A phenylalanine lay among the strands of the target, the sporulation initiation phosphotransferase B C-terminal domain-containing protein from Bacillaceae, with a second one nearby and acidic side chains around them. A 64-residue minibinder was modelled against this surface. All structures and outcomes were computed rather than measured, with each mutation's effect judged from how a predicted interface scored.

Target sequence: MRNRGTLDVLRHSRHDWLNQIQLIKANLSLGRLERVNNLIEEIVLEANHESNLTNLQAPAFAEYLITFHWEPRLFSMEYEIIGEPVNLSKADELLYKWISSLFTDLENAVNKKADNHLFLSLHIEEAEIRFFFDINGILEDTDFLTEWLQRQPESFSVVEQEITLEQSTIQVSYKF

Starting binder: SEEERFRRLLESNPSYREAYDYFLRNPEYARQREHFDSLSLSEKERLLRRVQFRIAFEEWRRGR

Predicted complex (target, then binder):
Amino acid sequence: MRNRGTLDVLRHSRHDWLNQIQLIKANLSLGRLERVNNLIEEIVLEANHESNLTNLQAPAFAEYLITFHWEPRLFSMEYEIIGEPVNLSKADELLYKWISSLFTDLENAVNKKADNHLFLSLHIEEAEIRFFFDINGILEDTDFLTEWLQRQPESFSVVEQEITLEQSTIQVSYKF
Amino acid sequence: SEEERFRRLLESNPSYREAYDYFLRNPEYARQREHFDSLSLSEKERLLRRVQFRIAFEEWRRGR
Repeated sequence: MRNRGTLDVLRHSRHDWLNQIQLIKANLSLGRLERVNNLIEEIVLEANHESNLTNLQAPAFAEYLITFHWEPRLFSMEYEIIGEPVNLSKADELLYKWISSLFTDLENAVNKKADNHLFLSLHIEEAEIRFFFDINGILEDTDFLTEWLQRQPESFSVVEQEITLEQSTIQVSYKF
Repeated sequence: SEEERFRRLLESNPSYREAYDYFLRNPEYARQREHFDSLSLSEKERLLRRVQFRIAFEEWRRGR
């Protein structure tokens, strides 16, 4: 976990919303009102999911996901949180190490010239979270995914996997 | 054409077809339907995968 000063966090946040405003202005000047509406709705959805993520009381895990795009990356990432918030404070370090190991290995495995994307969905039901991963783009190989899935910590279990070089879906259950 | 490629995607993949049918009938997606045609093919595919995840979640919940 990196120790970020308040001014550094504010700079990144300002950069993000200024980029969003600039995109809206560009599409307005081109008369693309449908795209403007879509952009605004995407921003609202992202803010809501960020709020749900921070409500899990897992600061290292949440910060990693929220700030992932603050560094240059070889894949884009989106996430959503579905279900009632639960307290994950005891699992924070485990979740952080678990997710960051996947994202690091994925970044090393993607084709640098491809449009690579990861979608993460957390579905929360009582004392269980199902993590859904949708990976799209071009992978140089898939060995890292197979290895990562085999090395799951005790509380995690692989529910489903479909892995190819261009598209992969993975479902992992975490019981807490 | 992208429309023809999207049609072929649905025809060759029953789970994408199921996701698209669910997307069309589920009120939860009413706003996304308004903008669906303006999405690129890759954006449409990603949206349908999200719908597949929603269907999988509902099946999991019913089976518990």

The target's two aromatic residues were Phe119 and Phe132. Binder helix 4 lay across their strands, while helix 3 met a target helix around Asn38. Each round mutated the best design so far, called the parent sequence.

## Round 1

Arg49Glu/Phe53Asp ranked lower, and no reliable pose emerged. On helix 4, Arg49 had formed a salt bridge with target Asp134, while Phe53 had rested against target Phe119 and Phe132. Carboxylates probably suited neither spot, one facing an acid and the other aromatic rings.

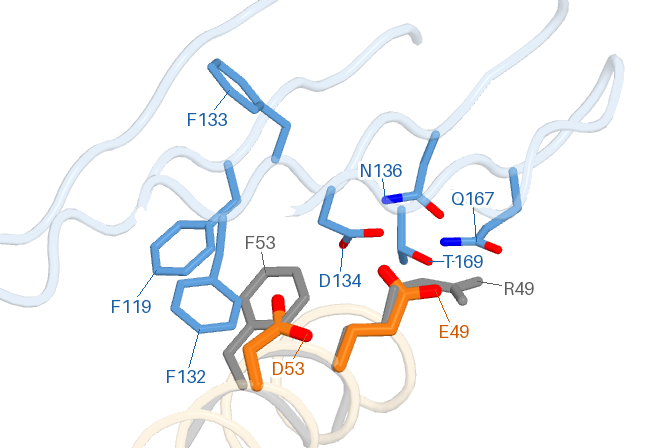
Phe53Asp and Arg49Glu, laid onto the earlier pose near target Phe119, Phe132 and Asp134, with old side chains gray, new ones orange and target residues blue. Dashes in these pictures mark polar contacts in a single prediction; the description keeps to bonds found in a majority of the models.

## Round 2

His35Glu/Arg50Lys ranked about level with the parent sequence, which was retained. Glu35, on helix 3, kept histidine's contact with target Asn38 and added a hydrogen bond. Lys50, on helix 4, preserved arginine's salt bridge to target Glu78 and its packing against Phe119, suggesting that either long cation could serve.

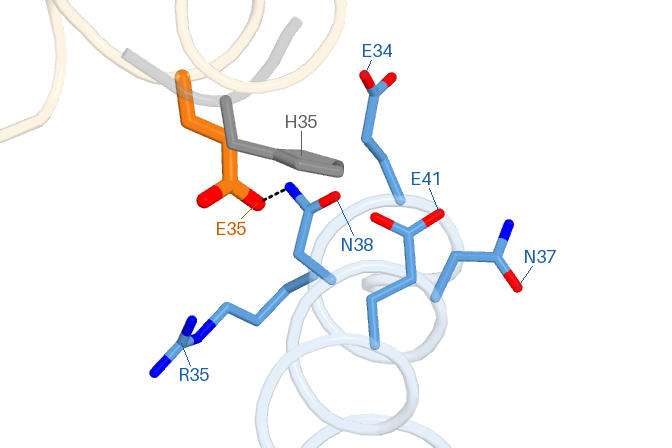
His35Glu beside target Arg35, Asn38 and Glu41.

## Round 3

Arg46Met/Phe57Tyr was expected to help and became the parent sequence. Both positions lay on helix 4. Met46 touched target His117, as arginine had, and also Asn136. Tyr57 kept the ring contact with target His123, reached Ile82 and hydrogen-bonded to Glu125 through its hydroxyl. Either closer fit might have outweighed the loss of binder Arg64's salt bridge to target Glu128.

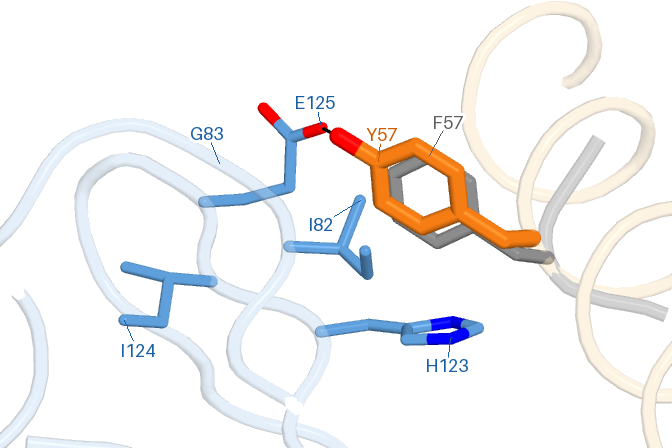
Phe57Tyr with target Ile82, His123 and Glu125.

## Round 4

Arg31Ala/His35Glu ranked higher, and both mutations were carried forward. On helix 3, the small Ala31 gave up arginine's contact with target Glu41 and its hydrogen bond to Asn38, resting against Asn38 instead. Glu35 maintained histidine's hydrogen bond to that asparagine and gained a salt bridge with target Arg35, though it sat near the like-charged Glu42. Since His35Glu had brought no gain alongside Arg50Lys, its benefit may have depended on context.

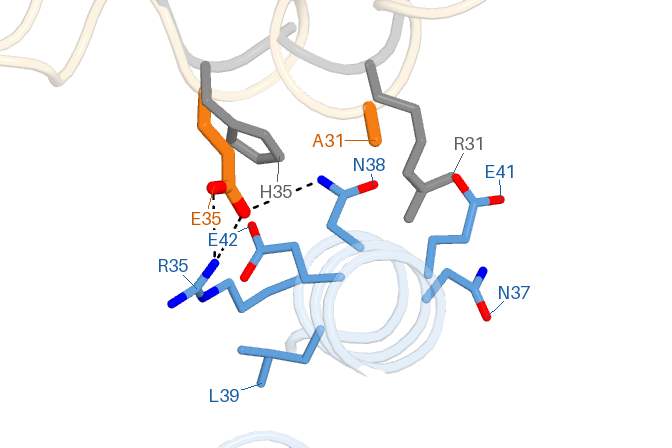
His35Glu and Arg31Ala facing target Arg35, Asn38, Glu41 and Glu42.

## Round 5

Ala31Arg/Arg64Gln was expected to be a weaker binder. The restored Arg31 still touched target Asn38, reached Glu41 and paired with Glu42. At the binder's tail, Gln64 lost arginine's salt bridge to target Glu125. Either that loss or the extra bulk at position 31 could have been responsible.

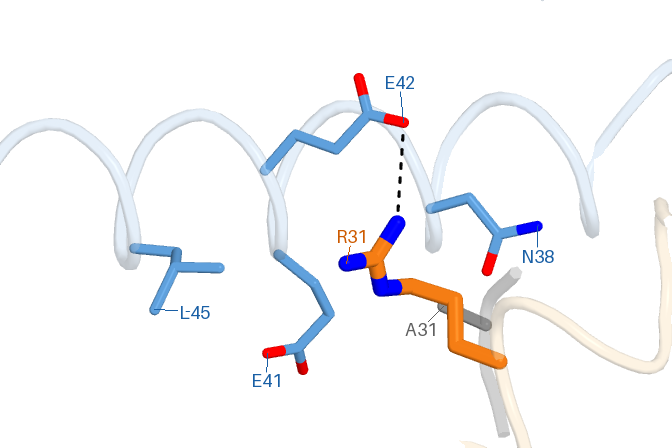
Ala31Arg near target Asn38, Glu41 and Glu42.

## Round 6

Arg50Leu/Arg61Asn ranked far lower and could not be placed confidently. Arg50 had bridged to target Glu78, hydrogen-bonded to His117 and lain against Phe119; leucine could offer only the nonpolar part. Binder Arg61 had merely grazed target Glu125, making position 50 the likelier cause.

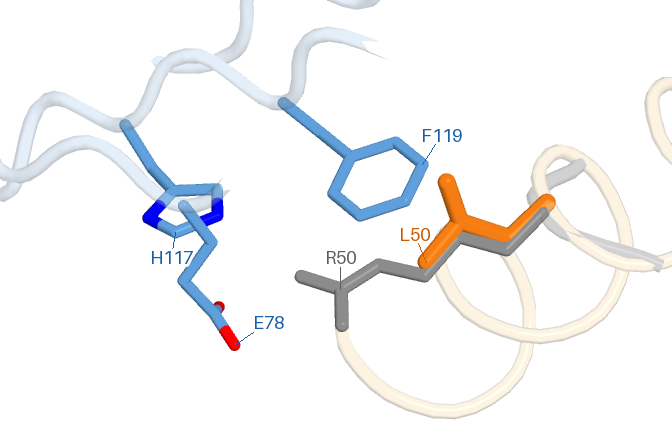
Arg50Leu, laid onto the earlier pose beside target Glu78, His117 and Phe119.

## Round 7

Ala31Leu/Arg50Val was far inferior by the score, again without a dependable pose. Leucine added bulk where Ala31 had met target Asn38, and valine was too short and nonpolar to replace Arg50 at target Glu78. Together with the tolerated lysine, this suggested that position 50 needed reach and positive charge.

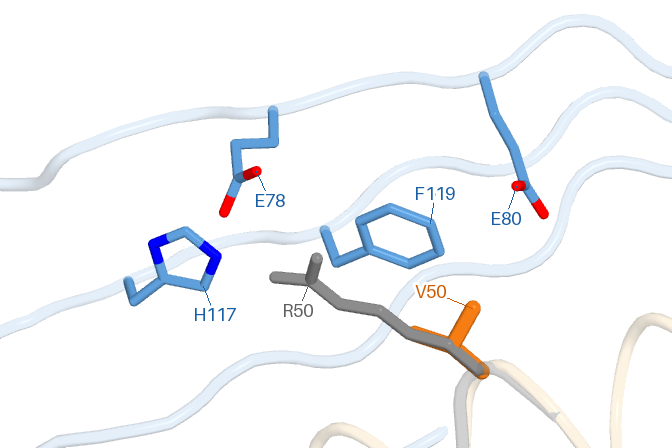
Arg50Val, laid onto the earlier pose near target Glu78, Glu80, His117 and Phe119.

## Round 8

Phe53Leu/Tyr57Ile was expected to hurt badly. Leu53 still met target Phe119 and Phe132 but no longer reached Asp134 or Thr169. Ile57 kept target His123 and exchanged Ile82 for Phe132. New polar contacts from binder Arg61 did not compensate. Broad rings apparently covered these strands better than branched aliphatic side chains.

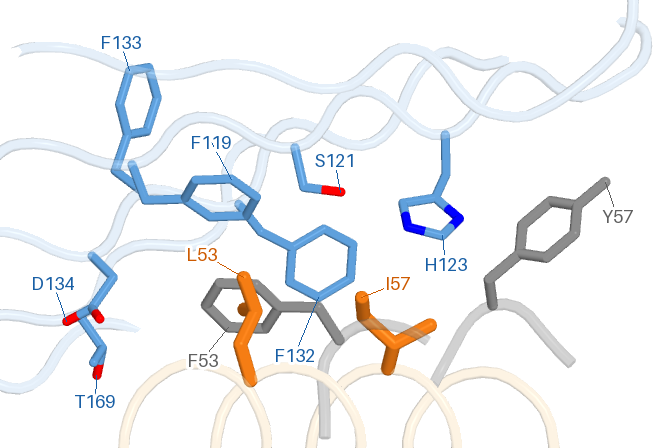
Phe53Leu and Tyr57Ile over target Phe119, His123, Phe132 and Thr169.

## Round 9

Ala31Ser/Tyr57Phe ranked below the parent sequence. Ser31 traded alanine's packing on target Asn38 for a hydrogen bond to Glu41. Phe57 stayed against target His123 but lost Ile82, while binder Arg61 picked up a salt bridge to target Glu125. The lost packing at either position may have mattered more than the polar gains.

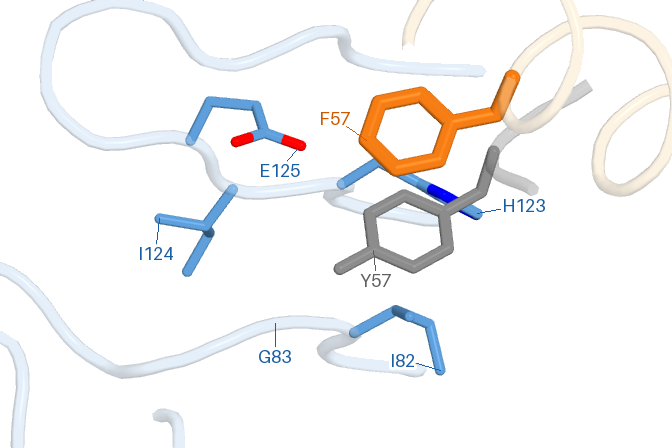
Tyr57Phe beside target Ile82, His123 and Glu125.

## Round 10

Tyr57Phe/Trp60Phe was expected to be a much weaker binder. Near the end of helix 4, Trp60 had spanned target His123, Glu125, Glu128 and Arg130, whereas the smaller Phe60 reached only Arg130. Phe57 touched target Glu125 but again lost Ile82. The steeper fall than in round 9 suggested that the indole's breadth mattered.

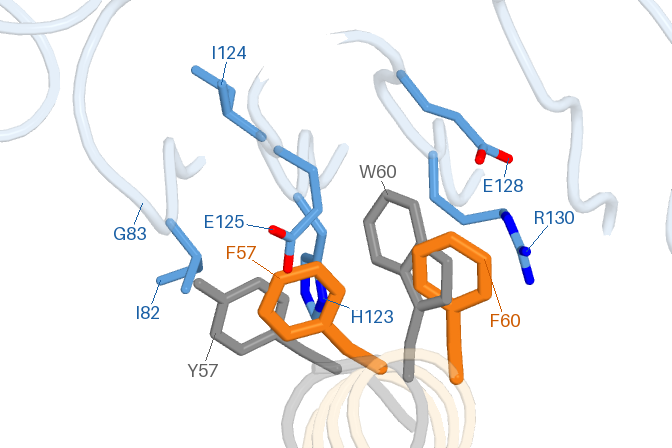
Tyr57Phe and Trp60Phe with target Ile82, His123, Glu125, Glu128 and Arg130.

## Round 11

Met46Tyr/Arg61Gln ranked far lower, leaving the pose uncertain. The flexible Met46 had fitted against target His117 and Asn136, where a rigid ring may have been hard to accommodate. Position 61 had only a marginal contact with target Glu125 to lose.

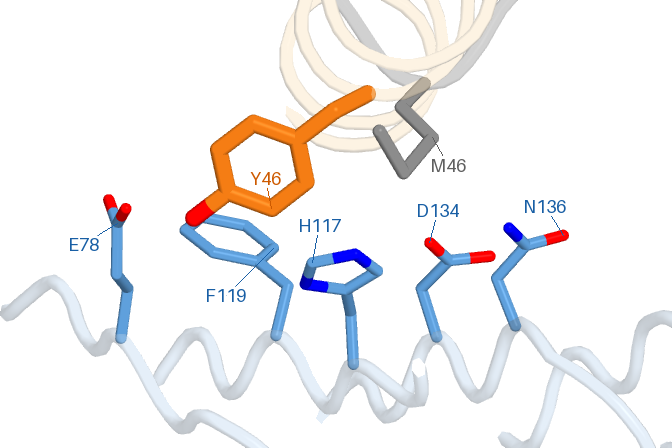
Met46Tyr near target His117, Phe119 and Asn136.

## Round 12

Tyr57Phe/Arg64Val was markedly inferior by the score. Phe57 once more lost target Ile82, and Val64 gave up the tail's salt bridge to target Glu125, although binder Arg61 formed one instead. Binder Trp60 also slipped off target His123. The mutations may together have loosened this end of the interface.

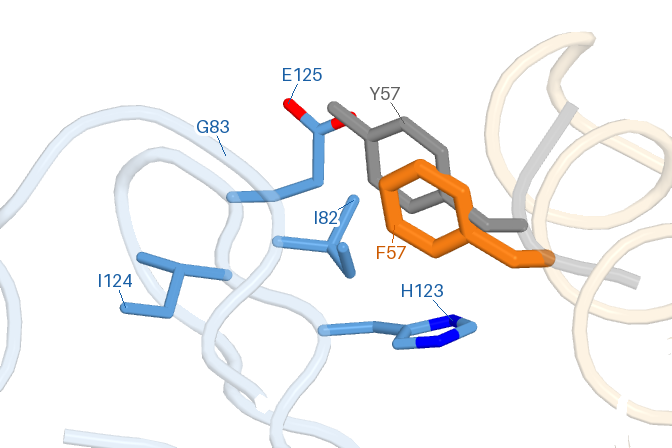
Tyr57Phe alongside target Ile82, His123 and Glu125.

## Round 13

Glu34Arg/Ser42Arg was expected to be a stronger binder and became the parent sequence. On helix 3, the binder's Glu34 had sat against the target's own Glu34. Arginine turned that repulsion into a salt bridge and hydrogen-bonded to target Asn38. On helix 4, Ser42 had made no lasting contact, but Arg42 engaged both the carboxylate and backbone of target Asp115. Each mutation matched an acid, and their contributions could not be separated.

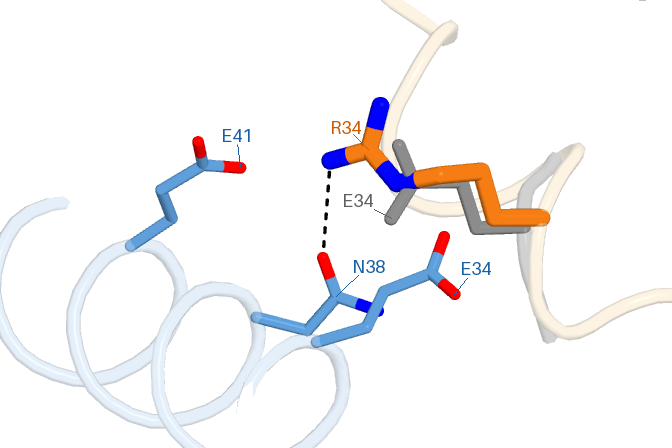
Glu34Arg facing target Glu34, Asn38 and Glu41.

## Round 14

Gln32Lys/Glu43Lys ranked higher and was kept. Neither position 32 on helix 3 nor position 43 on helix 4 touched the target consistently, before or after, so contacts did not explain the gain. Extra positive charge near an acidic surface was one possibility.

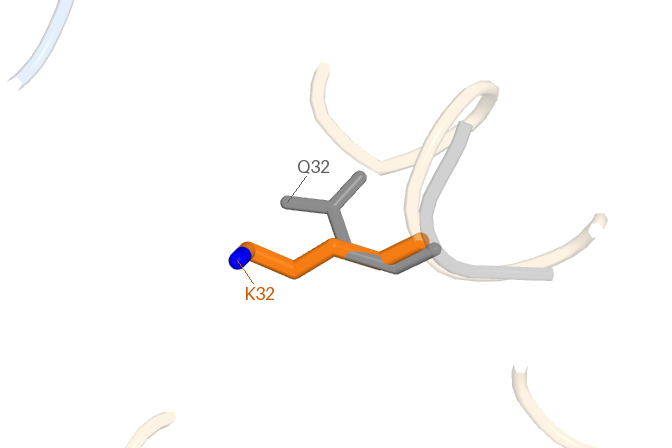
Gln32Lys, with no target residue close enough to draw.

## Round 15

Glu28Asp/Arg64Glu left the ranking essentially unchanged and was not adopted. Both positions lay in binder loops, without persistent target contacts in either design. With Arg64 no longer steadily engaged, even reversing its charge appeared tolerable.

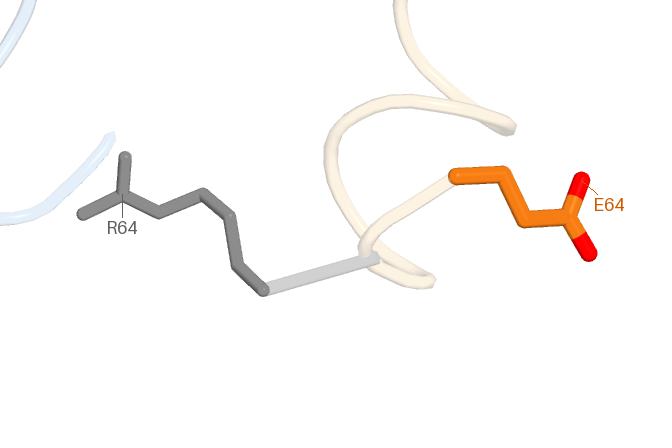
Arg64Glu, with the old binder laid onto the new pose and no target residue close enough to draw.

## Round 16

Met46Asn/Arg64Lys was expected to hurt. The shorter, polar Asn46 lost methionine's packing on target His117 and only brushed Asp134 and Asn136. Binder Tyr57 also lost its hydrogen bond to target Glu125. Position 64 remained unengaged, which pointed to position 46 as the more probable cause.

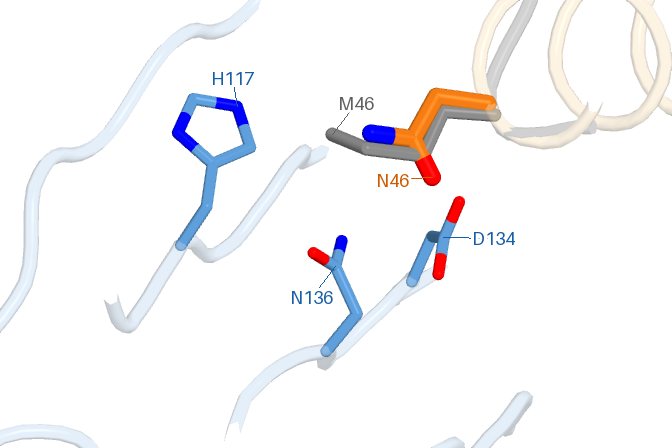
Met46Asn beside target His117, Asp134 and Asn136.

## Round 17

Arg42Ala/Arg49Tyr ranked much lower and gave no trustworthy pose. Arg42 had paired with target Asp115, and Arg49 with Asp134 while lying against Gln167. Neither replacement could form a salt bridge, so helix 4 probably lost its hold on both acids.

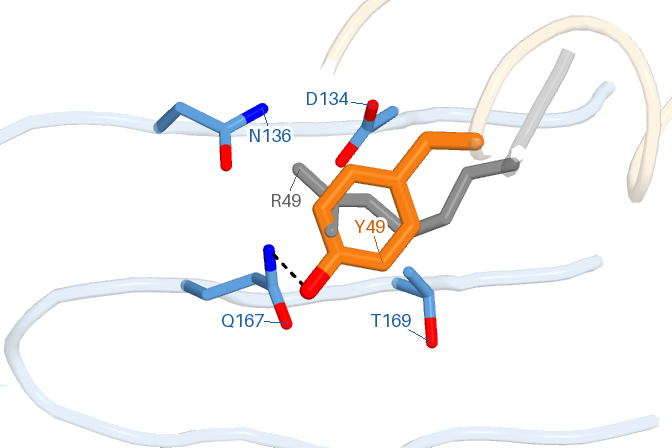
Arg49Tyr near target Asp134, Asn136, Gln167 and Thr169.

## Round 18

Tyr29Phe/Arg61Gln was superior by the score and was carried forward. Loop position 29 stayed clear of the target, Gln61 skimmed target Glu125 as arginine had, and binder Tyr57 lost its hydrogen bond to that glutamate. The contacts offered no reason for the gain. The tolerance of Gln61 did, however, make Met46Tyr the likelier problem in round 11.

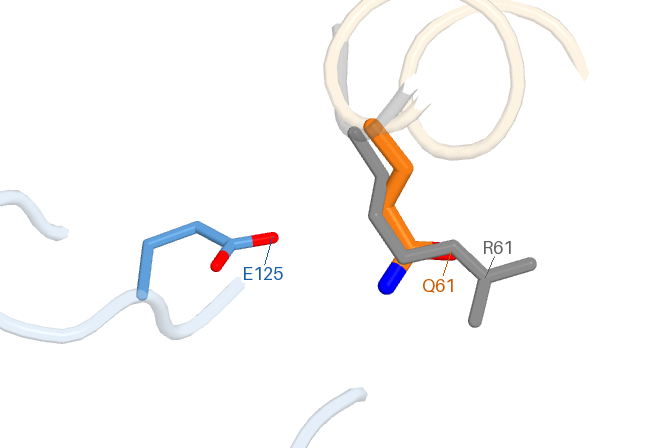
Arg61Gln beside target Glu125.

## Round 19

Met46Leu/Arg49Phe was expected to weaken binding greatly, and no convincing pose was found. Phenylalanine could not reproduce Arg49's salt bridge to target Asp134 or its hydrogen bond to Asn136. The branched leucine may also have fitted target His117 and Asn136 less well than methionine.

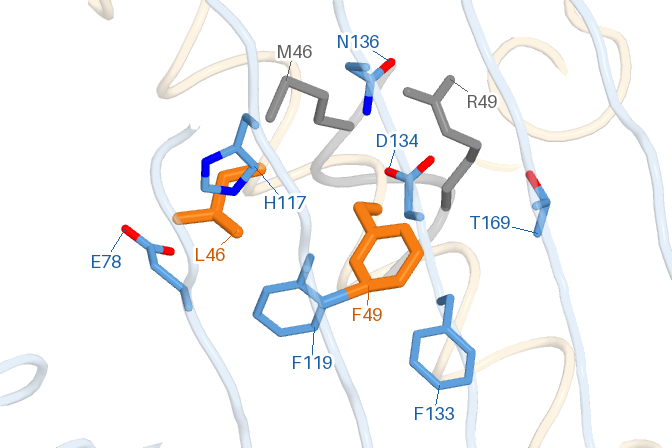
Arg49Phe and Met46Leu near target His117, Phe119, Asp134 and Asn136.

## What the predictions favored

The best design came from round 18. It ranked far above the start and had a confidently predicted interface, carrying Tyr29Phe/Arg31Ala/Gln32Lys/Glu34Arg/His35Glu/Ser42Arg/Glu43Lys/Arg46Met/Phe57Tyr/Arg61Gln.

Final binder: SEEERFRRLLESNPSYREAYDYFLRNPEFAAKRREFDSLSLRKKEMLLRRVQFRIAYEEWQRGR

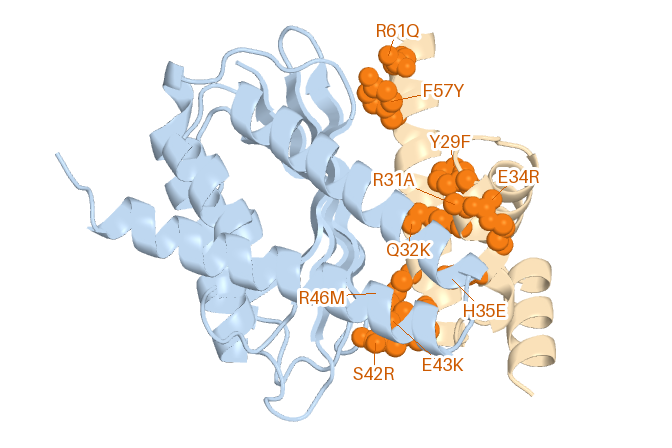
The whole final complex, with the target pale blue, the binder pale orange and side chains that differ from the start as orange spheres.

Because mutations came in pairs, the preferences at individual positions remained inferences. The predictions favored large aromatics along binder helix 4: Phe53 over target Phe119 and Phe132, Tyr57 against Ile82 and His123, and Trp60 across His123, Glu125, Glu128 and Arg130. Tyrosine's advantage seemed to lie more in reaching Ile82 than in its intermittent hydrogen bond. The flexible Met46 suited target His117 and Asn136.

Around this core, they favored long cations facing acids: binder Arg49 at target Asp134, Arg50 or lysine at Glu78, Arg42 at Asp115, and Arg34 at Glu34 and Glu41. On helix 3, a small Ala31 and a Glu35 paired with target Arg35 fared well together. Binder Lys32, Lys43, Phe29 and Gln61 accompanied gains that contacts did not explain.

The changes to avoid, by these predictions, were shrinking the aromatic side chains, removing the positive charge at binder positions 49 or 50, putting a short polar or bulky rigid residue at 46, and setting an acid against the target's Glu34 or Asp134.